The target was a dienelactone hydrolase from Desulfovibrionaceae.

Target sequence: MDILLATEIWGRTPHVDELADRLRPHARRIAVADPYDGRDPHFPDEDTAYAAYLDRGGLEPYARRVLDLVNTAARPTLLVGFSAGAGAAWAAVCTRGTPLLHACCFYGSAIRTMTHMTPRAPVDLIFPNAEPHFDVAALAATLAANPLVTCHRAEAGHGFMNPLSANHDQPARRHWTDWLVRLAIDLQTDRA

Starting minibinder, 64 residues: VTERDERDARRDAGLPPAQRELGELLRVQRRVVDPMLAEPRRARGDDDPGSEPADRREFLRFLL

Computed backbone of the complex, before any changes:
């Protein structure tokens, strides 16, 4: 099993590599996809990160990169995406012929514009407790109609896994990191 | 379907099948998003949708 992490607009910051290190014992290969060049951009704030993301063309080129990386992987992949990377991961898991074992989408708000798409592998969608601009419970109910989709509500805000986020929540980050490690162990053992 | 959608589909014709399908899926997503961006401009009576980049930029941020 391979693992691919798709970052948020901050790019490949230290917390991504820390998560990769926690998952590494349970994968033959782990890789990171970002919107940029695969190095920490050291953005001074989120506004600067967002400007850079839009300058790179936003969701479409990022989703195409994620899809290309999954399709060129040597083994079936566990795909884990965060925020912008969760939107890219959802688009990739909904594309036919992609060798995905499973996808996890953390706080992927773009998915609310892609509810007509059909996942081709099991997907866990981890939403924050609330989002200021849409009804998370209603979106989760719509997406959960598909038997391949499991929706979760974290007791934390958007970006809770990222220490650079205003909504960083260390207990939630620990819980969901441990949850991801458990999933990787189960997939590696059962080959599901 | 827009002229941009048709132009993008022609651009994608030489890509691998998975990339062509992804492009189609994302063009549908854009057709969902574009009306959401237009509603605030139309409600405000704007004649130049590009004249308020901060409002558009902030709205697109909510789709992250």
């Amino acid at each position: 099993m391979d693992i691919l992490l798709a970052t948020e607009i901050w790019g490949r910051t230290p917390h991504v590599d820390e998560l990769a290190d926690r998952l590494r014992p349970h994968a033959r290969r782990i890789a990171v996809a970002d919107p940029y060049d695969g190095r920490d951009p050291h953005f001074p704030d989120e506004d600067t990160a967002y400007a850079a993301y839009l300058d790179r063309g936003g969701l479409e080129p990022y989703a195409r990169r994620v899809l290309d990386l999954v399709n060129t992987a040597a083994r079936p992949t566990l795909l884990v995406g965060f925020s912008a990377g969760a939107g890219a991961a959802w688009a990739a898991v909904c594309t036919r012929g992609t060798p995905l074992l499973h996808a996890c989408c953390f706080y992927g708000s773009a998915i609310r514009t892609m509810t007509h798409m059909t996942p081709r592998a099991p997907v866990d969608l981890i939403f924050p407790n609330a989002e200021p601009h849409f009804d998370v419970a209603a979106l989760a109910a719509t997406l959960a109609a598909n038997p391949l989709v499991t929706c979760h509500r974290a007791e934390a805000g958007h970006g809770f896994m990222n220490p650079l986020s205003a909504n960083h929540d260390q207990p939630a980050r620990r819980h969901w990191t441990d949850w991801l490690v458990r999933l990787a162990i189960d997939l590696q053992t059962d080959r599901a | 379907v827009t002229e941009r959608d048709e132009r993008d589909a022609r651009r994608d014709a030489g890509l691998p099948p998975a990339q062509r399908e992804l492009g189609e899926l994302l063009r549908v997503q854009r057709r969902v998003v574009d009306p959401m961006l237009a509603e605030p401009r139309r409600a405000r009576g704007d004649d130049d949708p590009g004249s308020e980049p901060a409002d558009r930029r902030e709205f697109l941020r909510f789709l992250l």

The site included a target stretch from Leu59 to Asp68, a patch from Ser109 to Met117, and the surface around Tyr50 and Tyr53. The binder's second helix lay against the first two regions, while its third helix and C-terminus reached from the second region to the tyrosines. Every structure and outcome here came from computation, not from an assay. Each mutant was compared with the parent sequence, the best design at that point.

Making Q29Y, M36D and L63W sent predicted binding sharply down. Binder Gln29, in the second helix, had hydrogen-bonded to target Thr113, whereas the tyrosine lay against target Leu59 and Ala110. Binder Trp63 lacked the leucine's backbone hydrogen bond to target Ala110, and binder Asp36 gave up the methionine's marginal contacts. The lost hydrogen bonds offered a plausible cause, but no substitution was isolated.

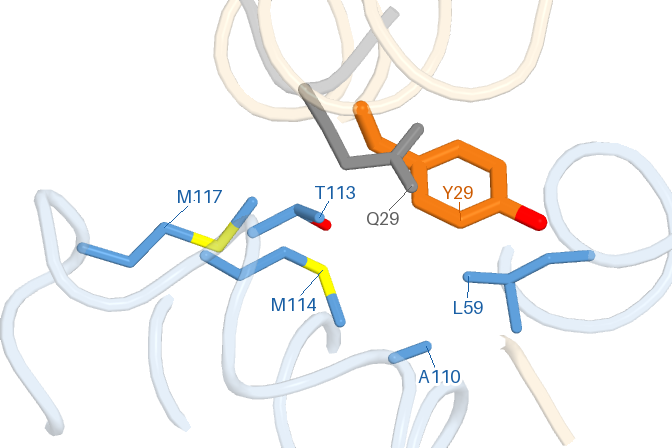
Q29Y is shown with target Leu59, Ala110, Thr113 and Met114, with the old side chain gray, the new one orange and target residues blue. The close-ups each come from a single predicted structure, whose polar contacts are dashed; some don't hold up in repeat predictions, and the text doesn't count them.

For the Q19R, G23N and V32A mutant, the modelled interface bound far worse. Binder Gln19 had formed hydrogen bonds with target Arg64. Arginine lost these and put a positive charge beside that residue, although it gained a salt bridge to target Asp68. Binder Asn23 added its own hydrogen bond to target Arg64, while binder Ala32 no longer reached target Thr113.

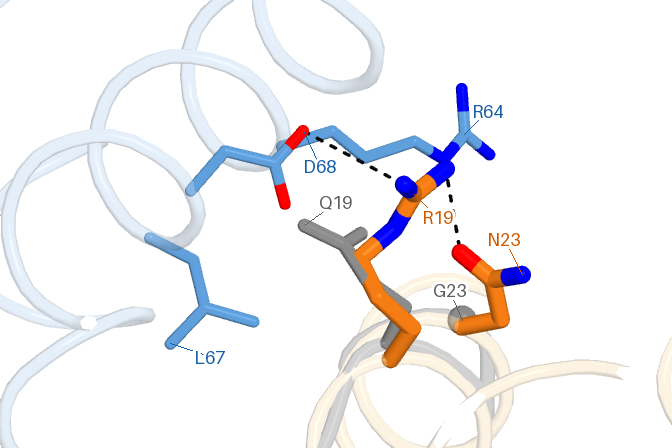
Q19R and G23N are shown with target Arg64, Leu67 and Asp68.

Our calculations indicated that Q19V, V32I and F62Q strongly disfavored complex formation. Binder Val19, short and nonpolar, only grazed target Arg64 and Leu67, and the glutamine's hydrogen bonds were gone. Binder Ile32 loosened from target Thr113, while binder Gln62 stayed against target His133. This again suggested a role for binder Gln19, though Val32 had changed alongside it both times.

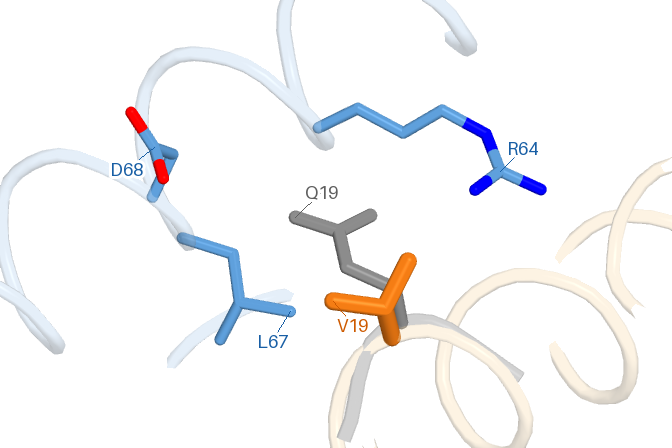
Q19V is shown with target Arg64, Leu67 and Asp68.

For F62H, predicted binding was steady. In the binder's third helix, histidine rested against target His133 as phenylalanine had, and added a hydrogen bond to it. This brought no evident advantage, and the starting design remained the parent sequence.

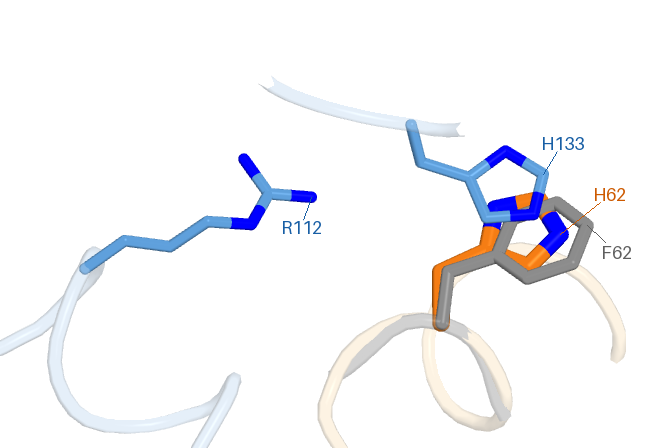
F62H is shown with target Arg112 and His133.

With E21D, L26M and F62L, computed binding stayed put. The shorter binder Asp21 lost the glutamate's salt bridge and hydrogen bond to target Arg96. Binder Met26 reached target Leu59 as well as Glu60, and binder Leu62 kept the contact with target His133. Perhaps the salt bridge mattered little, or added packing offset its loss.

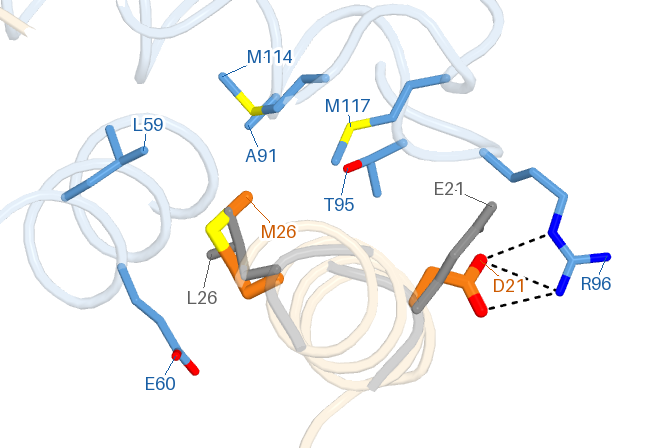
L26M and E21D are shown with target Leu59, Glu60, Thr95 and Arg96.

The D46S, D47T and F62H mutant was predicted to bind about the same. Binder positions 46 and 47 sat in a loop and made no lasting contact with the target, with or without their negative charges. Binder His62 again hydrogen-bonded to target His133 without apparent benefit.

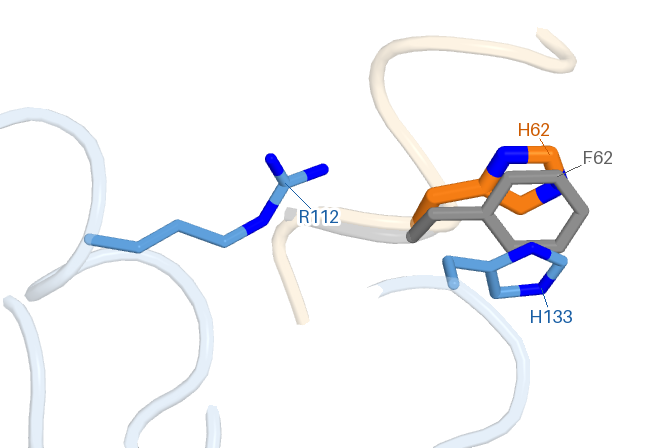
F62H is drawn alongside target Arg112 and His133.

Our calculations indicated that P35E, D47T and F62H favored complex formation. Neither binder position 35 nor 47 engaged the target before or after, and binder His62 simply lay against target His133. The new contacts came at the binder's C-terminus, where Leu63 packed against target Ala110, and Leu64 met target Ala84 and made a backbone hydrogen bond to target His158. P35E was the likeliest contributor, since the other two had appeared in a neutral mutant, and removing a proline may have steadied the second helix. It was not tested alone, however. All three substitutions entered the parent sequence.

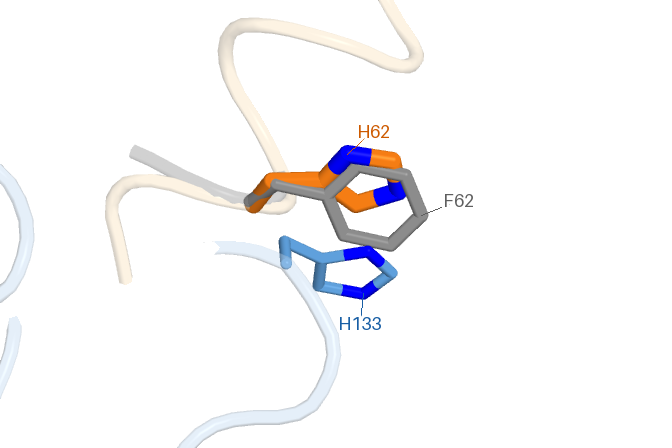
F62H is shown with target His133.

For R61Y, predicted binding was level with the new parent sequence. Binder Arg61 had formed salt bridges with target Glu46 and Asp47. Tyrosine instead hydrogen-bonded to that glutamate and kept both the packing and the backbone hydrogen bond with target Tyr50. A positive charge therefore seemed dispensable here, but the substitution was not kept.

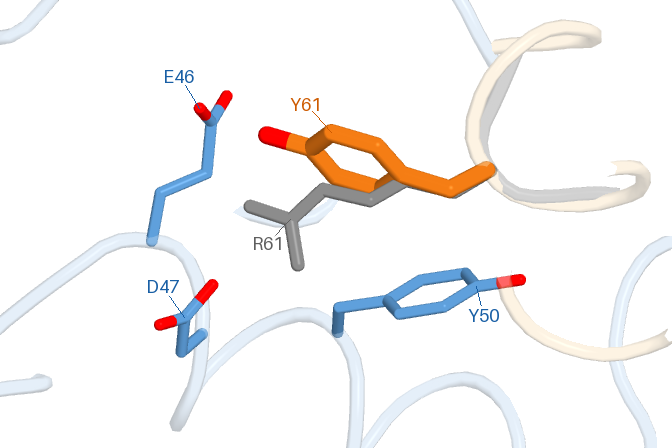
R61Y is shown with target Glu46, Asp47 and Tyr50.

Making L60E left modelled binding about where it was. Leucine and glutamate each only brushed target Tyr50, which probably explained why this third-helix position accepted such different side chains.

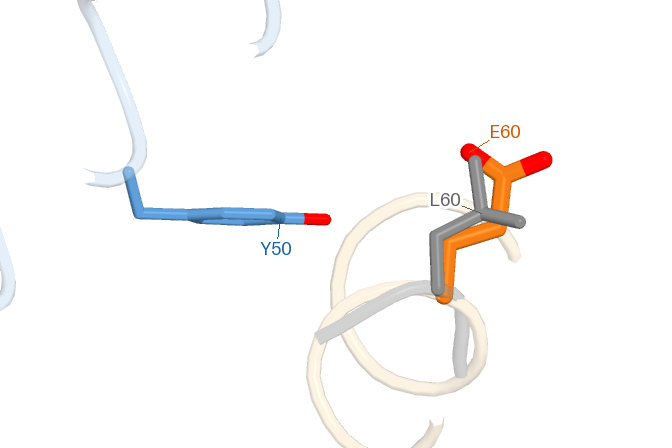
L60E is shown with target Tyr50.

For the L22K, L25R and L60M mutant, predicted binding was far worse, and the binder could not be placed reliably on the target. Binder Leu22 had nestled among target Ala63, Arg64, Leu67 and Ala91, and binder Leu25 had rested on target Met117. Positive charges would be expected to suit these largely nonpolar surroundings poorly, especially near an arginine. L60M seemed a less likely cause, given the tolerance just seen there.

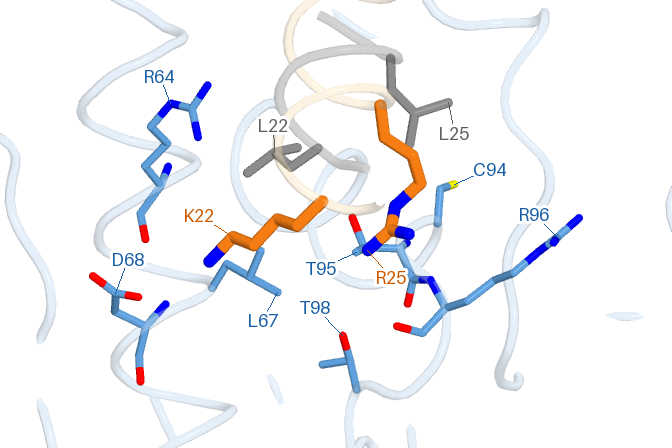
L22K and L25R are laid onto the parent sequence's pose, with target Arg64, Leu67, Cys94 and Arg96.

Our calculations indicated that R57V was roughly neutral toward complex formation. Valine in the binder's third helix preserved the arginine's backbone hydrogen bond to target Tyr50 and its contact with target Leu54, and also leaned against the tyrosine. None of these contacts needed a charge, which probably explained the tolerance.

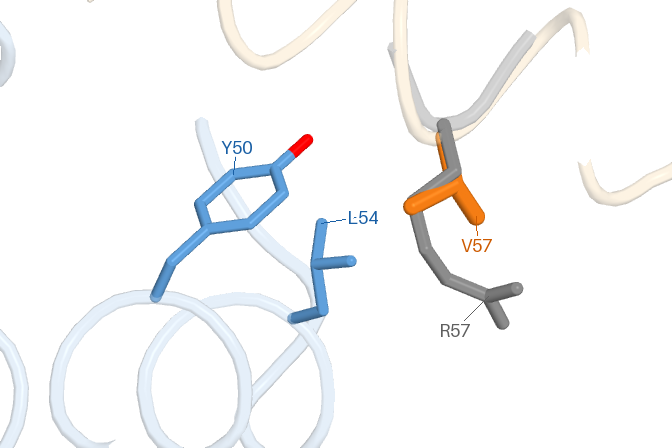
R57V is shown with target Tyr50 and Leu54.

For Q19N, L26T and R61F, predicted binding was much lower, and no trustworthy arrangement of the complex emerged. Asparagine shortened the side chain that had hydrogen-bonded to target Arg64 and Asp68, and threonine offered less nonpolar surface to target Leu59. Phenylalanine, unlike arginine or tyrosine, had no side-chain hydrogen bond donor for target Glu46. Any of these could have contributed.

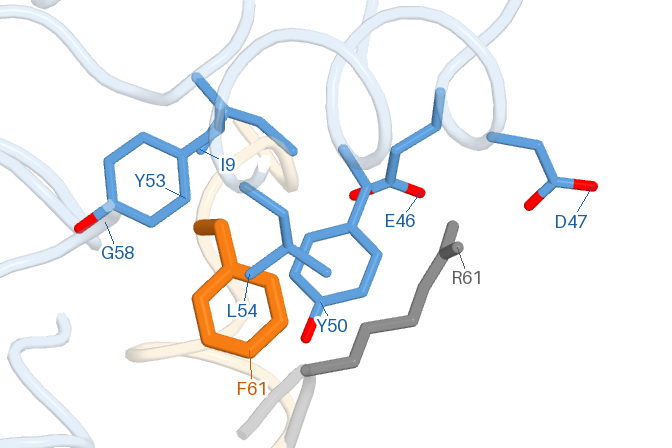
R61F is laid onto the parent sequence's pose, with target Glu46, Asp47, Tyr50 and Tyr53.

With V28T, V33F and L64A, predicted binding went down. The binder's terminal Leu64 had fitted among target Ile9, Tyr50, Tyr53 and Ala84. Alanine kept only the tyrosines, and its backbone hydrogen bond shifted from target His158 to Ser83. Binder Phe33 made only glancing contact with target Thr113, while binder Thr28 stayed on target His116. An underfilled pocket was one reasonable explanation, and looser packing at position 33 another.

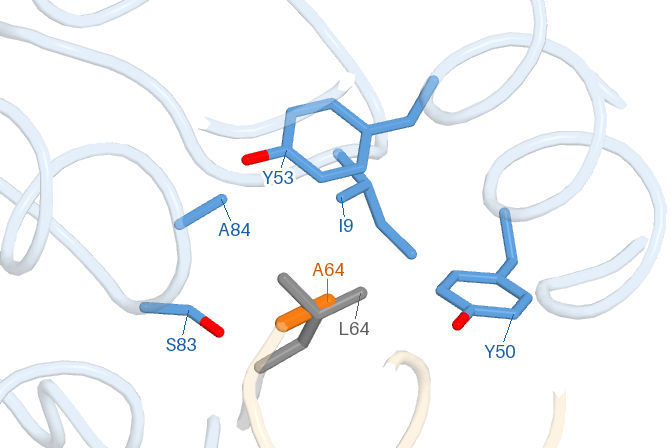
L64A is shown with target Ile9, Tyr50, Tyr53, Ser83 and Ala84.

For the L25F, Q29D and R57M mutant, the modelled interface bound worse. Binder Asp29 kept the hydrogen bond to target Thr113 but no longer packed against it, and placed a charge beside target Met114, a plausible cost. Binder Phe25 added contact with target Thr95, while binder Met57 lost touch with target Leu54. Their effects could not be separated.

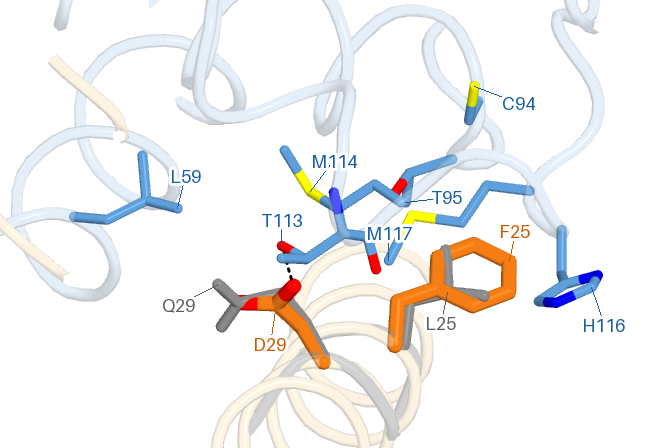
Q29D and L25F are shown with target Thr95, Thr113, Met114 and Met117.

Our calculations indicated that L22Y, L26M and H62F disfavored complex formation. Binder Tyr22 hydrogen-bonded to the backbone of target Glu60 and Arg64 but lost the leucine's contact with target Ala91, and binder Gln19 lost much of its hold on target Arg64. Binder Met26 and Phe62 preserved existing contacts and had been tolerated before, so the bulky tyrosine was the likeliest, though unproven, cause.

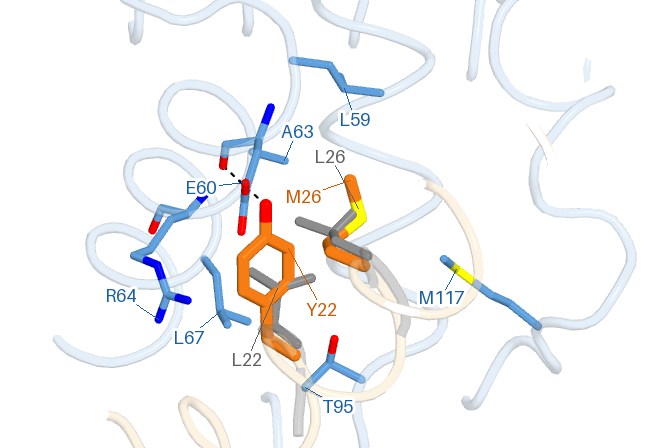
L22Y and L26M are shown with target Leu59, Glu60, Ala63, Arg64 and Leu67.

For P53A, predicted binding was higher. Neither proline nor alanine engaged the target, so direct contacts did not explain the gain. Elsewhere, binder Phe59 met target Arg112, while binder Leu64 left target Ala84. Alanine favors helices and may have steadied the binder's third helix. The substitution was kept.

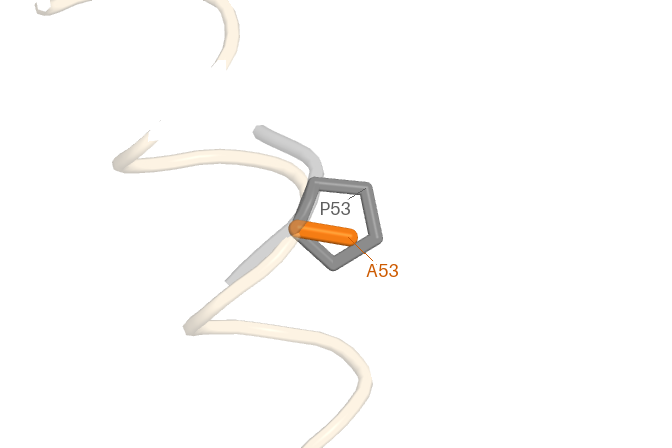
P53A is shown, with no target residue close enough to be drawn.

The best design carried P35E, D47T, P53A and F62H. It was predicted to bind far better than the starting design, through a confidently modelled interface.

Final sequence: VTERDERDARRDAGLPPAQRELGELLRVQRRVVDEMLAEPRRARGDTDPGSEAADRREFLRHLL

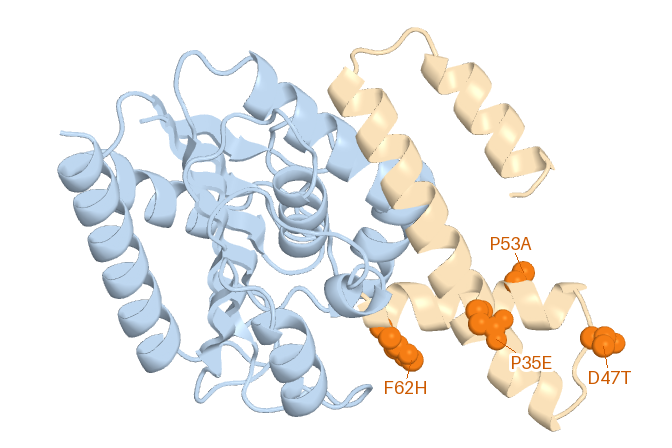
The final complex is shown with the target pale blue, the binder pale orange and side chains that differ from the start as orange spheres.

The predictions favored keeping the interface largely intact and replacing helical prolines away from it. In the binder's second helix, they favored neutral hydrogen-bonding glutamines at 19 and 29, facing target Arg64 and Thr113, and aliphatic side chains at 22, 25, 26, 32 and 33. Near the C-terminus, they favored a hydrogen bond donor at 61 for target Glu46, and leucines at 63 and 64, the latter filling the pocket by target Tyr50 and Tyr53. Binder positions 57, 60 and 62 were tolerant. The predictions argued against charges at 19, 22, 25 or 29, bulky aromatics at 22 or 29, and a shortened side chain at 64, although these lessons came from combined substitutions.